Side-chain replacements in an antibody Fv against a P-II family nitrogen regulator

The target is a P-II family nitrogen regulator from an Acholeplasmataceae bacterium.

Target sequence: MKAVVIVLNDLNYLDEVLEAFVRLGVEGATILDSYGMGKALRDSKSLNYLMKGSIERSIPKETESSKTIFSIVPDNEKADFLIKTIESILYRSESKLVGFLFSLPVSSINPIIKK

Starting Fv, numbered sequentially along the heavy (H:) and light (L:) chains: VH: QVQLVQSGAEVKKPGSSVKVSCKASGYTFTSYFMHWVRQAPGQGLEWIGYIKINNGGTEYNQKFKDKATITADESTNTAYMELSSLRSEDTAVYYCARHGGPFAYWGQGTLVTVSS VL: DIQMTQSPSTLSASVGDRVTITCSASSSVVLIHWYQQKPGKAPKLLIYTINNLLSGVPARFSGSGSGTEFTLTISSLQPDDFATYYCHQTKSTPLTFGQGTKVEVK

The two are predicted to dock like this:
């Protein structure tokens, strides 16, 4: 059983990523608004000095809003198909920073469902 | 080891019906969808429809909506497809295939022959 | 509906040849897969999602493409590779296959 986690920076691909979840039979995912440390430092009045001499501000997408998408996938084979499929989708992006994904072993899942 | 074992070949007369079975083993049956695909003699592959094993939900190719009925029995790990009002054009090999995105696992196929 | 069109319908080749089969979709897809089928047998998945080789599939098989145009390549044809090949999209229902490409002995 794996948690599959995607940090997506190129949000043009969000819909296609979610479509892949549905088509692989992964019928639920959690989507969080997120942003990287670079954005946090740039926007901080007290910490923005740490961005001096840093990589070009002409690459704004890598420090903008991102989405973090995750799901618990009980079947490891399905998780592996999902991971490879998301990689293939995101590899098509022309952005310098598209995102990244990883998986974690999950020891248990406890759905809280009222009848 | 994932296996999909289908019922044996059938010879049917026009106007009758047939029910093809697909028994799954080696995985959690309710965790996947089951698809049905047909192949007429000398022809290509045609997708018929699927069933979500966990809740019974189905979706059909519109071409087969009035021809095929897909069901499943969780207690026996078996999916079924019934073909009604058989015609000679329904002669084909019918496959079940497990949904995992691509169709990585297929049954061996069931030949249904419709002849007078 | 997304139509999948393969080219060529039949291809004659010799052992050792580089074989290229193309698949054209009527609209953009990423969830496109390739299957091999031999007479009397069920289709066998080779490649999923454009270019991902299924475990156990020989490295001479590769997939490529984007948008609406996709290619299956066999870098050096072996005797076991004479078969019919299908592309398949699973983006939207109906989950359509290409019409098939028969690779036969020259």

All structures and binding outcomes here are computed predictions, with no experimental measurements behind them.

1. Proline in place of L:Val30 is predicted to bind more weakly than the starting design. In CDR-L1, the valine rests against target Ile89 and Arg92, whereas the variant cannot be placed reliably on the target. Proline restricts the backbone and may distort the loop that presents this nonpolar contact.

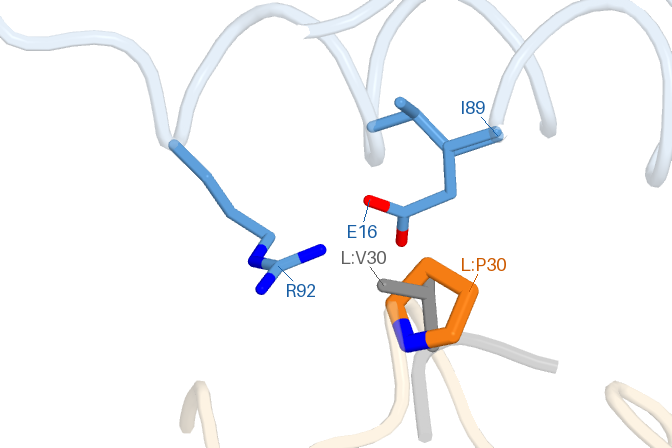
Proline in place of L:Val30 near target Glu16, Ile89 and Arg92, with the old side chain gray, the new one orange and target residues blue. These views use one predicted model apiece and draw its polar contacts as dashes; the description keeps to bonds found in a majority of the models.

2. With leucine in place of both H:Tyr32 and L:Tyr48, predicted affinity is severely compromised. H:Tyr32, in CDR-H1, hydrogen-bonds to target Asp75 and lies against Lys78, while the framework residue L:Tyr48 covers target Phe81 and Lys84. No dependable binding geometry emerges. Leucine offers neither a hydroxyl nor a flat ring, and either replacement could be responsible.

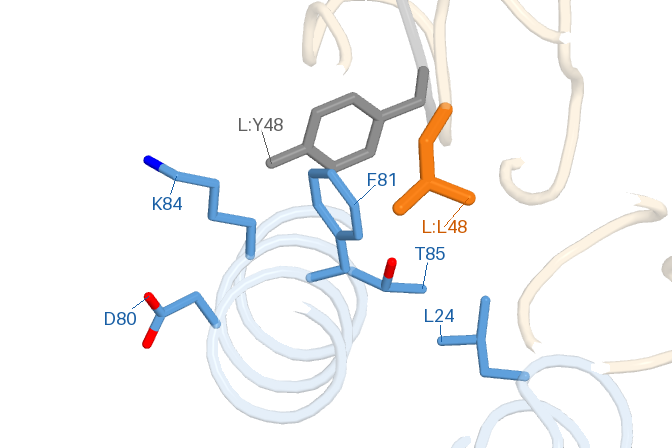
Leucine in place of L:Tyr48, with target Leu24, Asp80, Phe81, Lys84 and Thr85.

3. Leucine in place of H:Pro102 is classed as lowering predicted affinity. This CDR-H3 proline sits against target Phe81, and without it the modelled complex is uncertain. Leucine is also nonpolar, so the compact ring or the loop shape it imposes probably matters more than hydrophobicity alone.

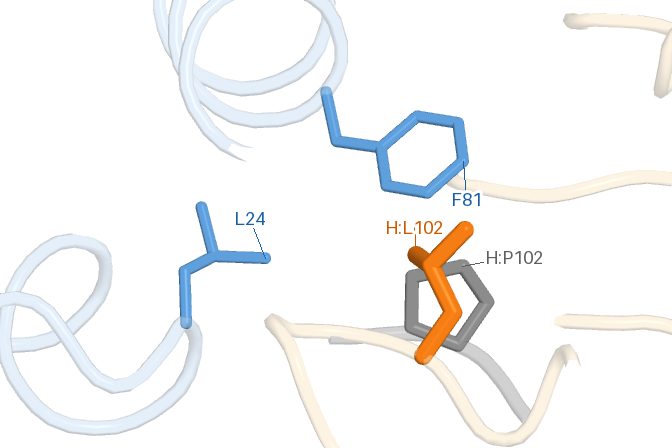
Leucine in place of H:Pro102, with target Leu24 and Phe81.

4. With glutamate in place of L:Leu31, affinity is estimated to be higher than that of the starting design. This CDR-L1 position keeps its contact with target Thr85 but no longer presses against Arg23. Elsewhere, L:Thr49 loses its hydrogen bond and packing with target Thr85, and L:Asn52 its hydrogen bond to Ser88. The contacts do not explain the gain, although a negative charge may suit the nearby arginine. L:Glu31 is carried forward.

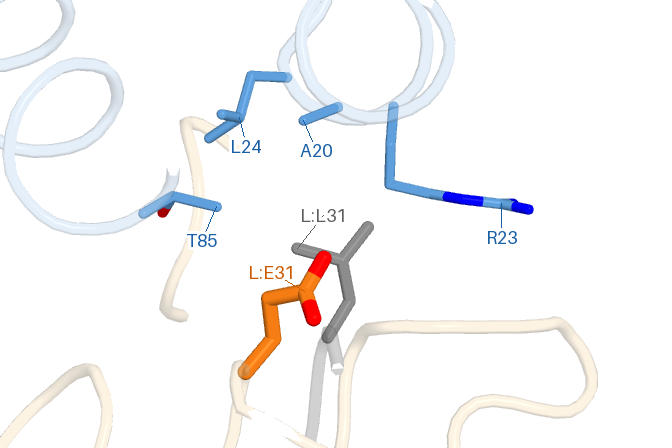
Glutamate in place of L:Leu31, with target Ala20, Arg23, Leu24 and Thr85.

5. The variant with methionine in place of H:His99 and histidine in place of L:Tyr48 is a much weaker predicted binder than the best design so far. H:His99, in CDR-H3, hydrogen-bonds to the backbone of target Arg23, which a methionine side chain is ill-equipped to do. At L:48, histidine offers target Phe81 and Lys84 a smaller, more polar ring. The variant's position on the target is unresolved, and the two effects cannot be separated.

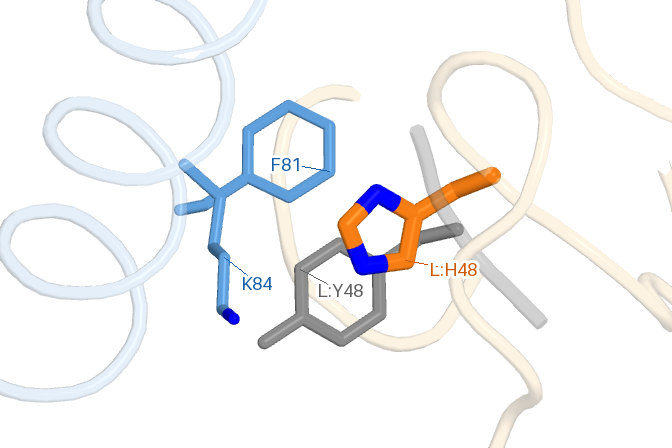
Histidine in place of L:Tyr48, with target Phe81 and Lys84.

6. Asparagine in place of H:Arg98, together with tyrosine in place of L:Thr49, gives far weaker modelled binding than the best design so far. The CDR-H3 arginine forms a salt bridge with target Glu77, which the short, neutral asparagine cannot reproduce. L:Thr49, in CDR-L2, only grazes target Lys84, Thr85 and Ser88, but a tyrosine may be too bulky beside that helix. No credible complex is obtained to distinguish these explanations.

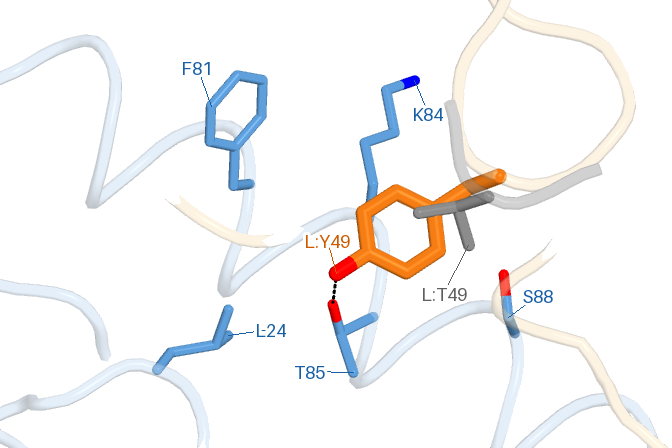
Tyrosine in place of L:Thr49, with target Leu24, Phe81, Lys84, Thr85 and Ser88.

7. Predicted affinity is compromised by glutamine in place of H:Gly100. The CDR-H3 glycine makes marginal contact with target Leu24, Lys78 and Phe81, and glutamine similarly skims Leu24, Glu77 and Phe81. These contacts say little about the decline. The loop may need glycine's small size or backbone freedom.

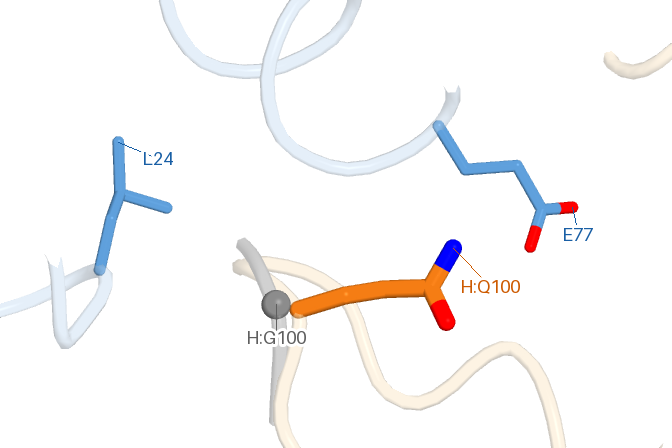
Glutamine in place of H:Gly100, with target Leu24 and Glu77.

8. The variant with phenylalanine in place of L:Tyr48 and valine in place of L:Thr49 is predicted to be affinity-enhancing. The ring at L:48 still covers target Phe81 and Lys84, and valine settles against Thr85, which the threonine only brushed. Each replacement removes a hydroxyl while largely preserving shape, plausibly suiting the nonpolar parts of this helix, though neither can be credited alone. Both are retained, even though H:Tyr32 loses its packing against target Asp75 and Lys78.

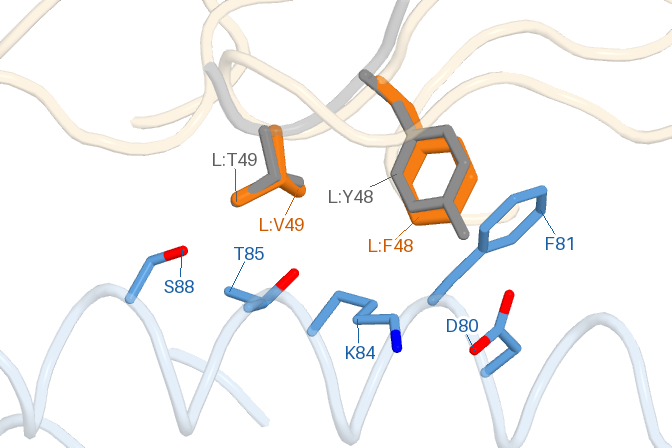
Phenylalanine in place of L:Tyr48 and valine in place of L:Thr49, with target Asp80, Phe81, Lys84, Thr85 and Ser88.

9. With tyrosine in place of L:Val49, estimated affinity is far lower than that of the best design so far. Valine fits against target Thr85, whereas the tyrosine variant has no well-defined binding mode. This single replacement suggests that the site has room only for a small side chain, and that the same tyrosine could have sufficed for the drop in variant 6.

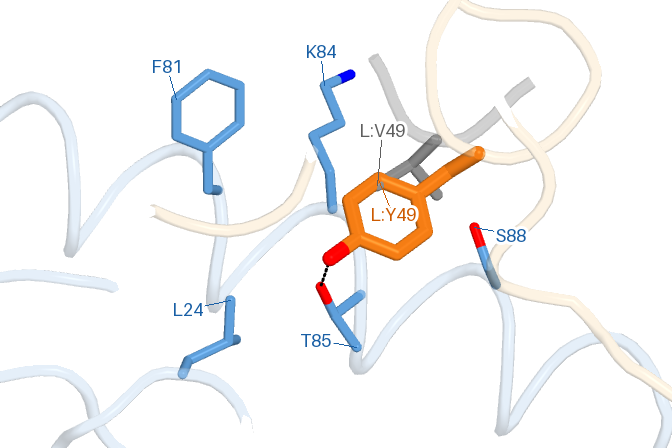
Tyrosine in place of L:Val49, with target Leu24, Phe81, Lys84, Thr85 and Ser88.

10. Set against the best design so far, the variant with tryptophan in place of L:Phe48 and isoleucine in place of L:Thr90 is expected to be a much weaker binder. Tryptophan keeps contact with target Phe81 and Lys84 and extends to Asp80. In CDR-L3, isoleucine is as peripheral to target Arg23 as threonine was. H:Tyr32 regains packing against target Asp75 and L:Lys91 gains a salt bridge to Glu16, but L:Val49 leaves Thr85. The larger ring may displace its neighbour, yet the contacts hardly account for so large a decline, and isoleucine may contribute.

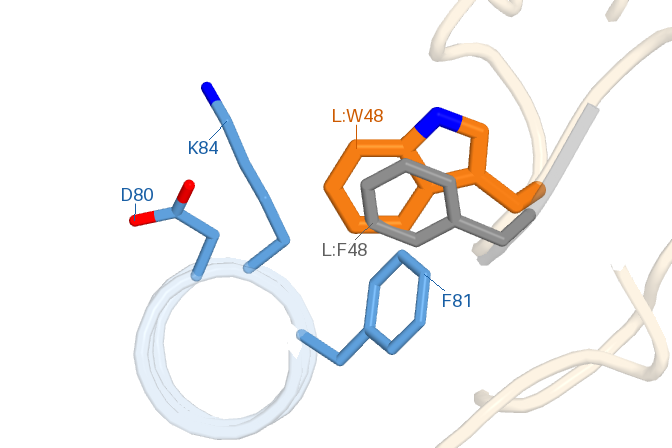
Tryptophan in place of L:Phe48, with target Asp80, Phe81 and Lys84.

11. Lysine in place of H:Pro102 and phenylalanine in place of L:Asn52 give much weaker predicted binding than the best design so far. The original residues lie against target Phe81 and Lys84, respectively, and the new complex cannot be modelled with confidence. Losing the proline may again be costly, as in variant 3, but a bulky ring in CDR-L2 could also be at fault.

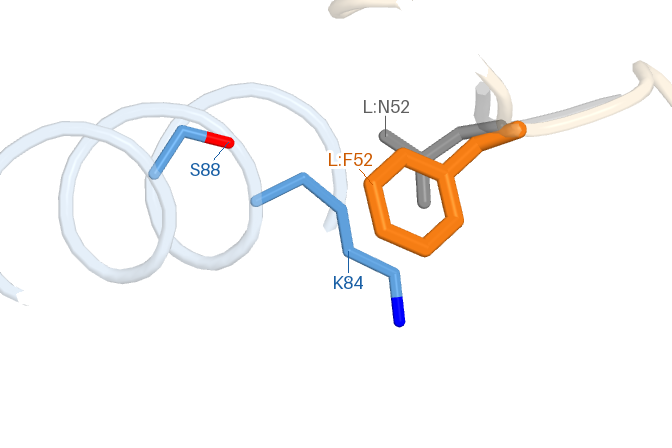
Phenylalanine in place of L:Asn52, laid onto the earlier design's pose, with target Lys84 and Ser88.

12. With glutamine in place of H:His99 and tyrosine in place of L:Phe48, predicted affinity is essentially unaltered. Glutamine gives up the histidine's hydrogen bond to the target Arg23 backbone and its packing against Leu24. Tyrosine preserves the contacts with target Phe81 and Lys84 and adds a hydrogen bond to Asp80. H:Tyr32 also gains contact with target Lys78, and L:Val49 with Lys84. Gains and losses may cancel, and neither replacement is kept.

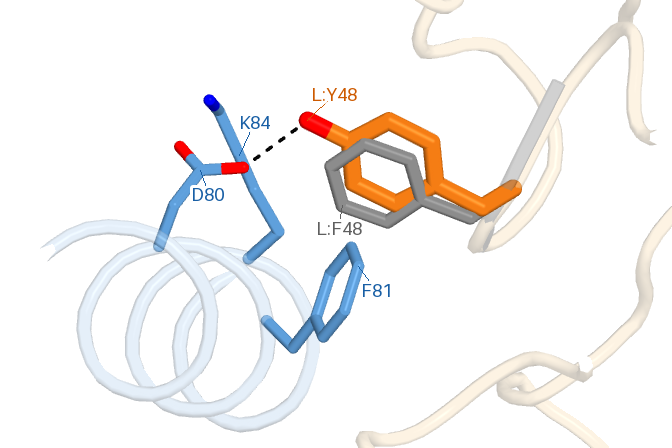
Tyrosine in place of L:Phe48, with target Asp80, Phe81 and Lys84.

13. The variant with glutamine in place of L:Glu31 and methionine in place of L:Phe48 is classed as sharply lowering predicted affinity. In the best design so far, L:Glu31 forms a salt bridge with target Arg23 as well as contacting Thr85. Glutamine removes that charge, while methionine removes the ring facing target Phe81 and Lys84. The resulting placement is unreliable, and either loss could explain the outcome.

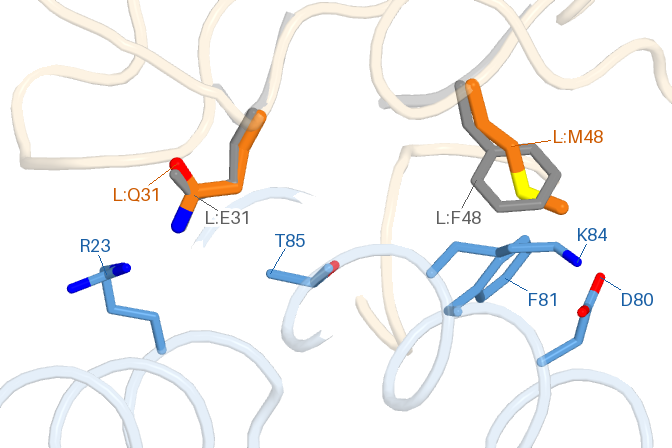
Glutamine in place of L:Glu31 and methionine in place of L:Phe48, laid onto the earlier design's pose, with target Arg23, Asp80, Phe81, Lys84 and Thr85.

14. With tyrosine in place of L:Leu54, affinity is estimated to be higher than that of the best design so far. The CDR-L2 leucine scarcely reaches target Phe81. Tyrosine lies against both Phe81 and Glu77 and hydrogen-bonds to the latter. Its longer ring and terminal hydroxyl appear well matched to a site where aromatic and acidic residues adjoin. L:Tyr54 is carried forward.

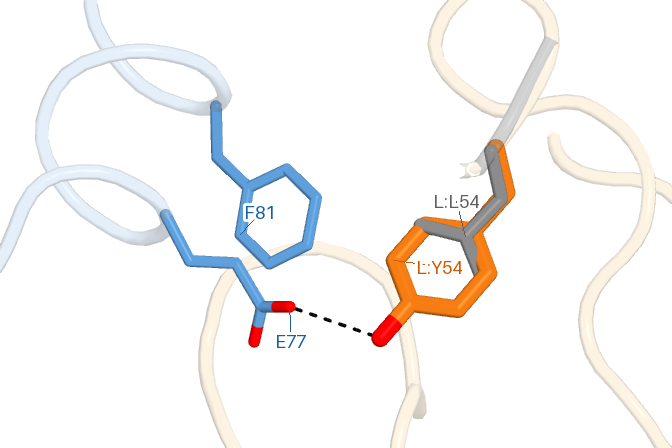
Tyrosine in place of L:Leu54, with target Glu77 and Phe81.

15. The variant with tyrosine in place of H:Phe33 and arginine in place of H:Tyr105 is a stronger predicted binder than the best design so far. In CDR-H1, tyrosine keeps the contact with target Gly25 and adds packing and a hydrogen bond to Glu27. In CDR-H3, arginine exchanges the old hydrogen bond and packing with target Glu77 for a salt bridge. Further contacts form between H:Tyr32 and target Lys78, L:Val30 and Arg92, and L:Leu45 and Phe81. Both replacements plausibly complement acidic residues, although their shares are unknown, and both are kept.

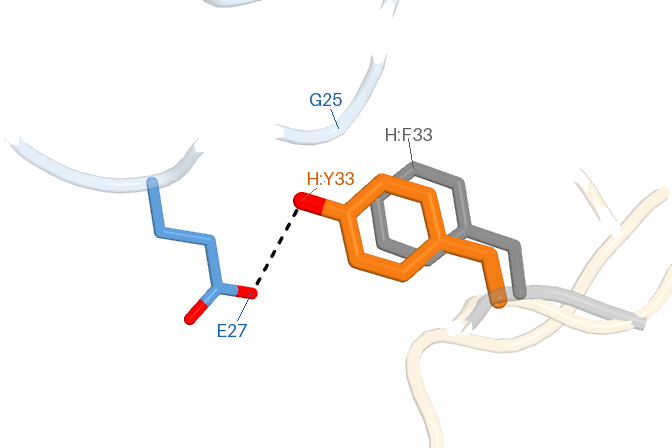
Tyrosine in place of H:Phe33, with target Gly25 and Glu27.

Variant 15 is the best design overall, with a confidently modelled interface and far stronger predicted binding than the start. It carries H:Tyr33, H:Arg105, L:Glu31, L:Phe48, L:Val49 and L:Tyr54.

Final sequence: VH: QVQLVQSGAEVKKPGSSVKVSCKASGYTFTSYYMHWVRQAPGQGLEWIGYIKINNGGTEYNQKFKDKATITADESTNTAYMELSSLRSEDTAVYYCARHGGPFARWGQGTLVTVSS VL: DIQMTQSPSTLSASVGDRVTITCSASSSVVEIHWYQQKPGKAPKLLIFVINNLYSGVPARFSGSGSGTEFTLTISSLQPDDFATYYCHQTKSTPLTFGQGTKVEVK

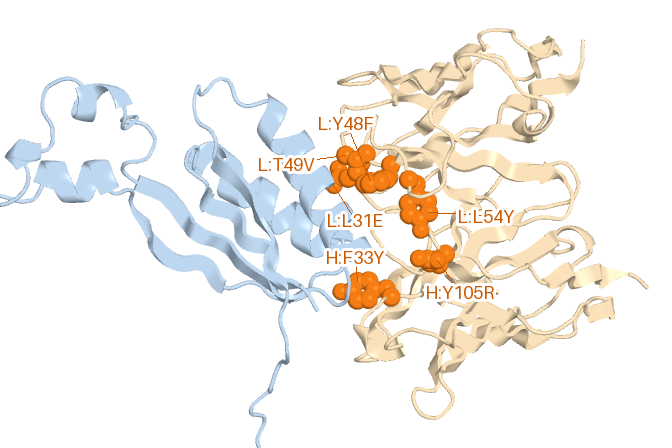
The whole final complex, with the target pale blue, the binder pale orange and side chains that differ from the start as orange spheres.

The predictions favor a binder that surrounds target Phe81 with nonpolar and aromatic side chains, here H:Pro102, H:Ala104, L:Leu45, L:Phe48 and L:Tyr54. Phenylalanine or tyrosine suits L:48, and a small residue such as valine suits L:49, opposite target Thr85. Around this core, they favor polar complementarity: arginines at H:98 and H:105 and tyrosine at L:54 for target Glu77, tyrosines at H:32 and H:33 for Asp75 and Glu27, and glutamate at L:31 for Arg23.

The clearest replacements to avoid are tyrosine at L:49, proline at L:30, glutamine at H:100 and leucine at H:102, each of which lowers predicted affinity alone. Leucine, histidine, methionine and tryptophan at L:48 are also suspect, although each appears only alongside another replacement.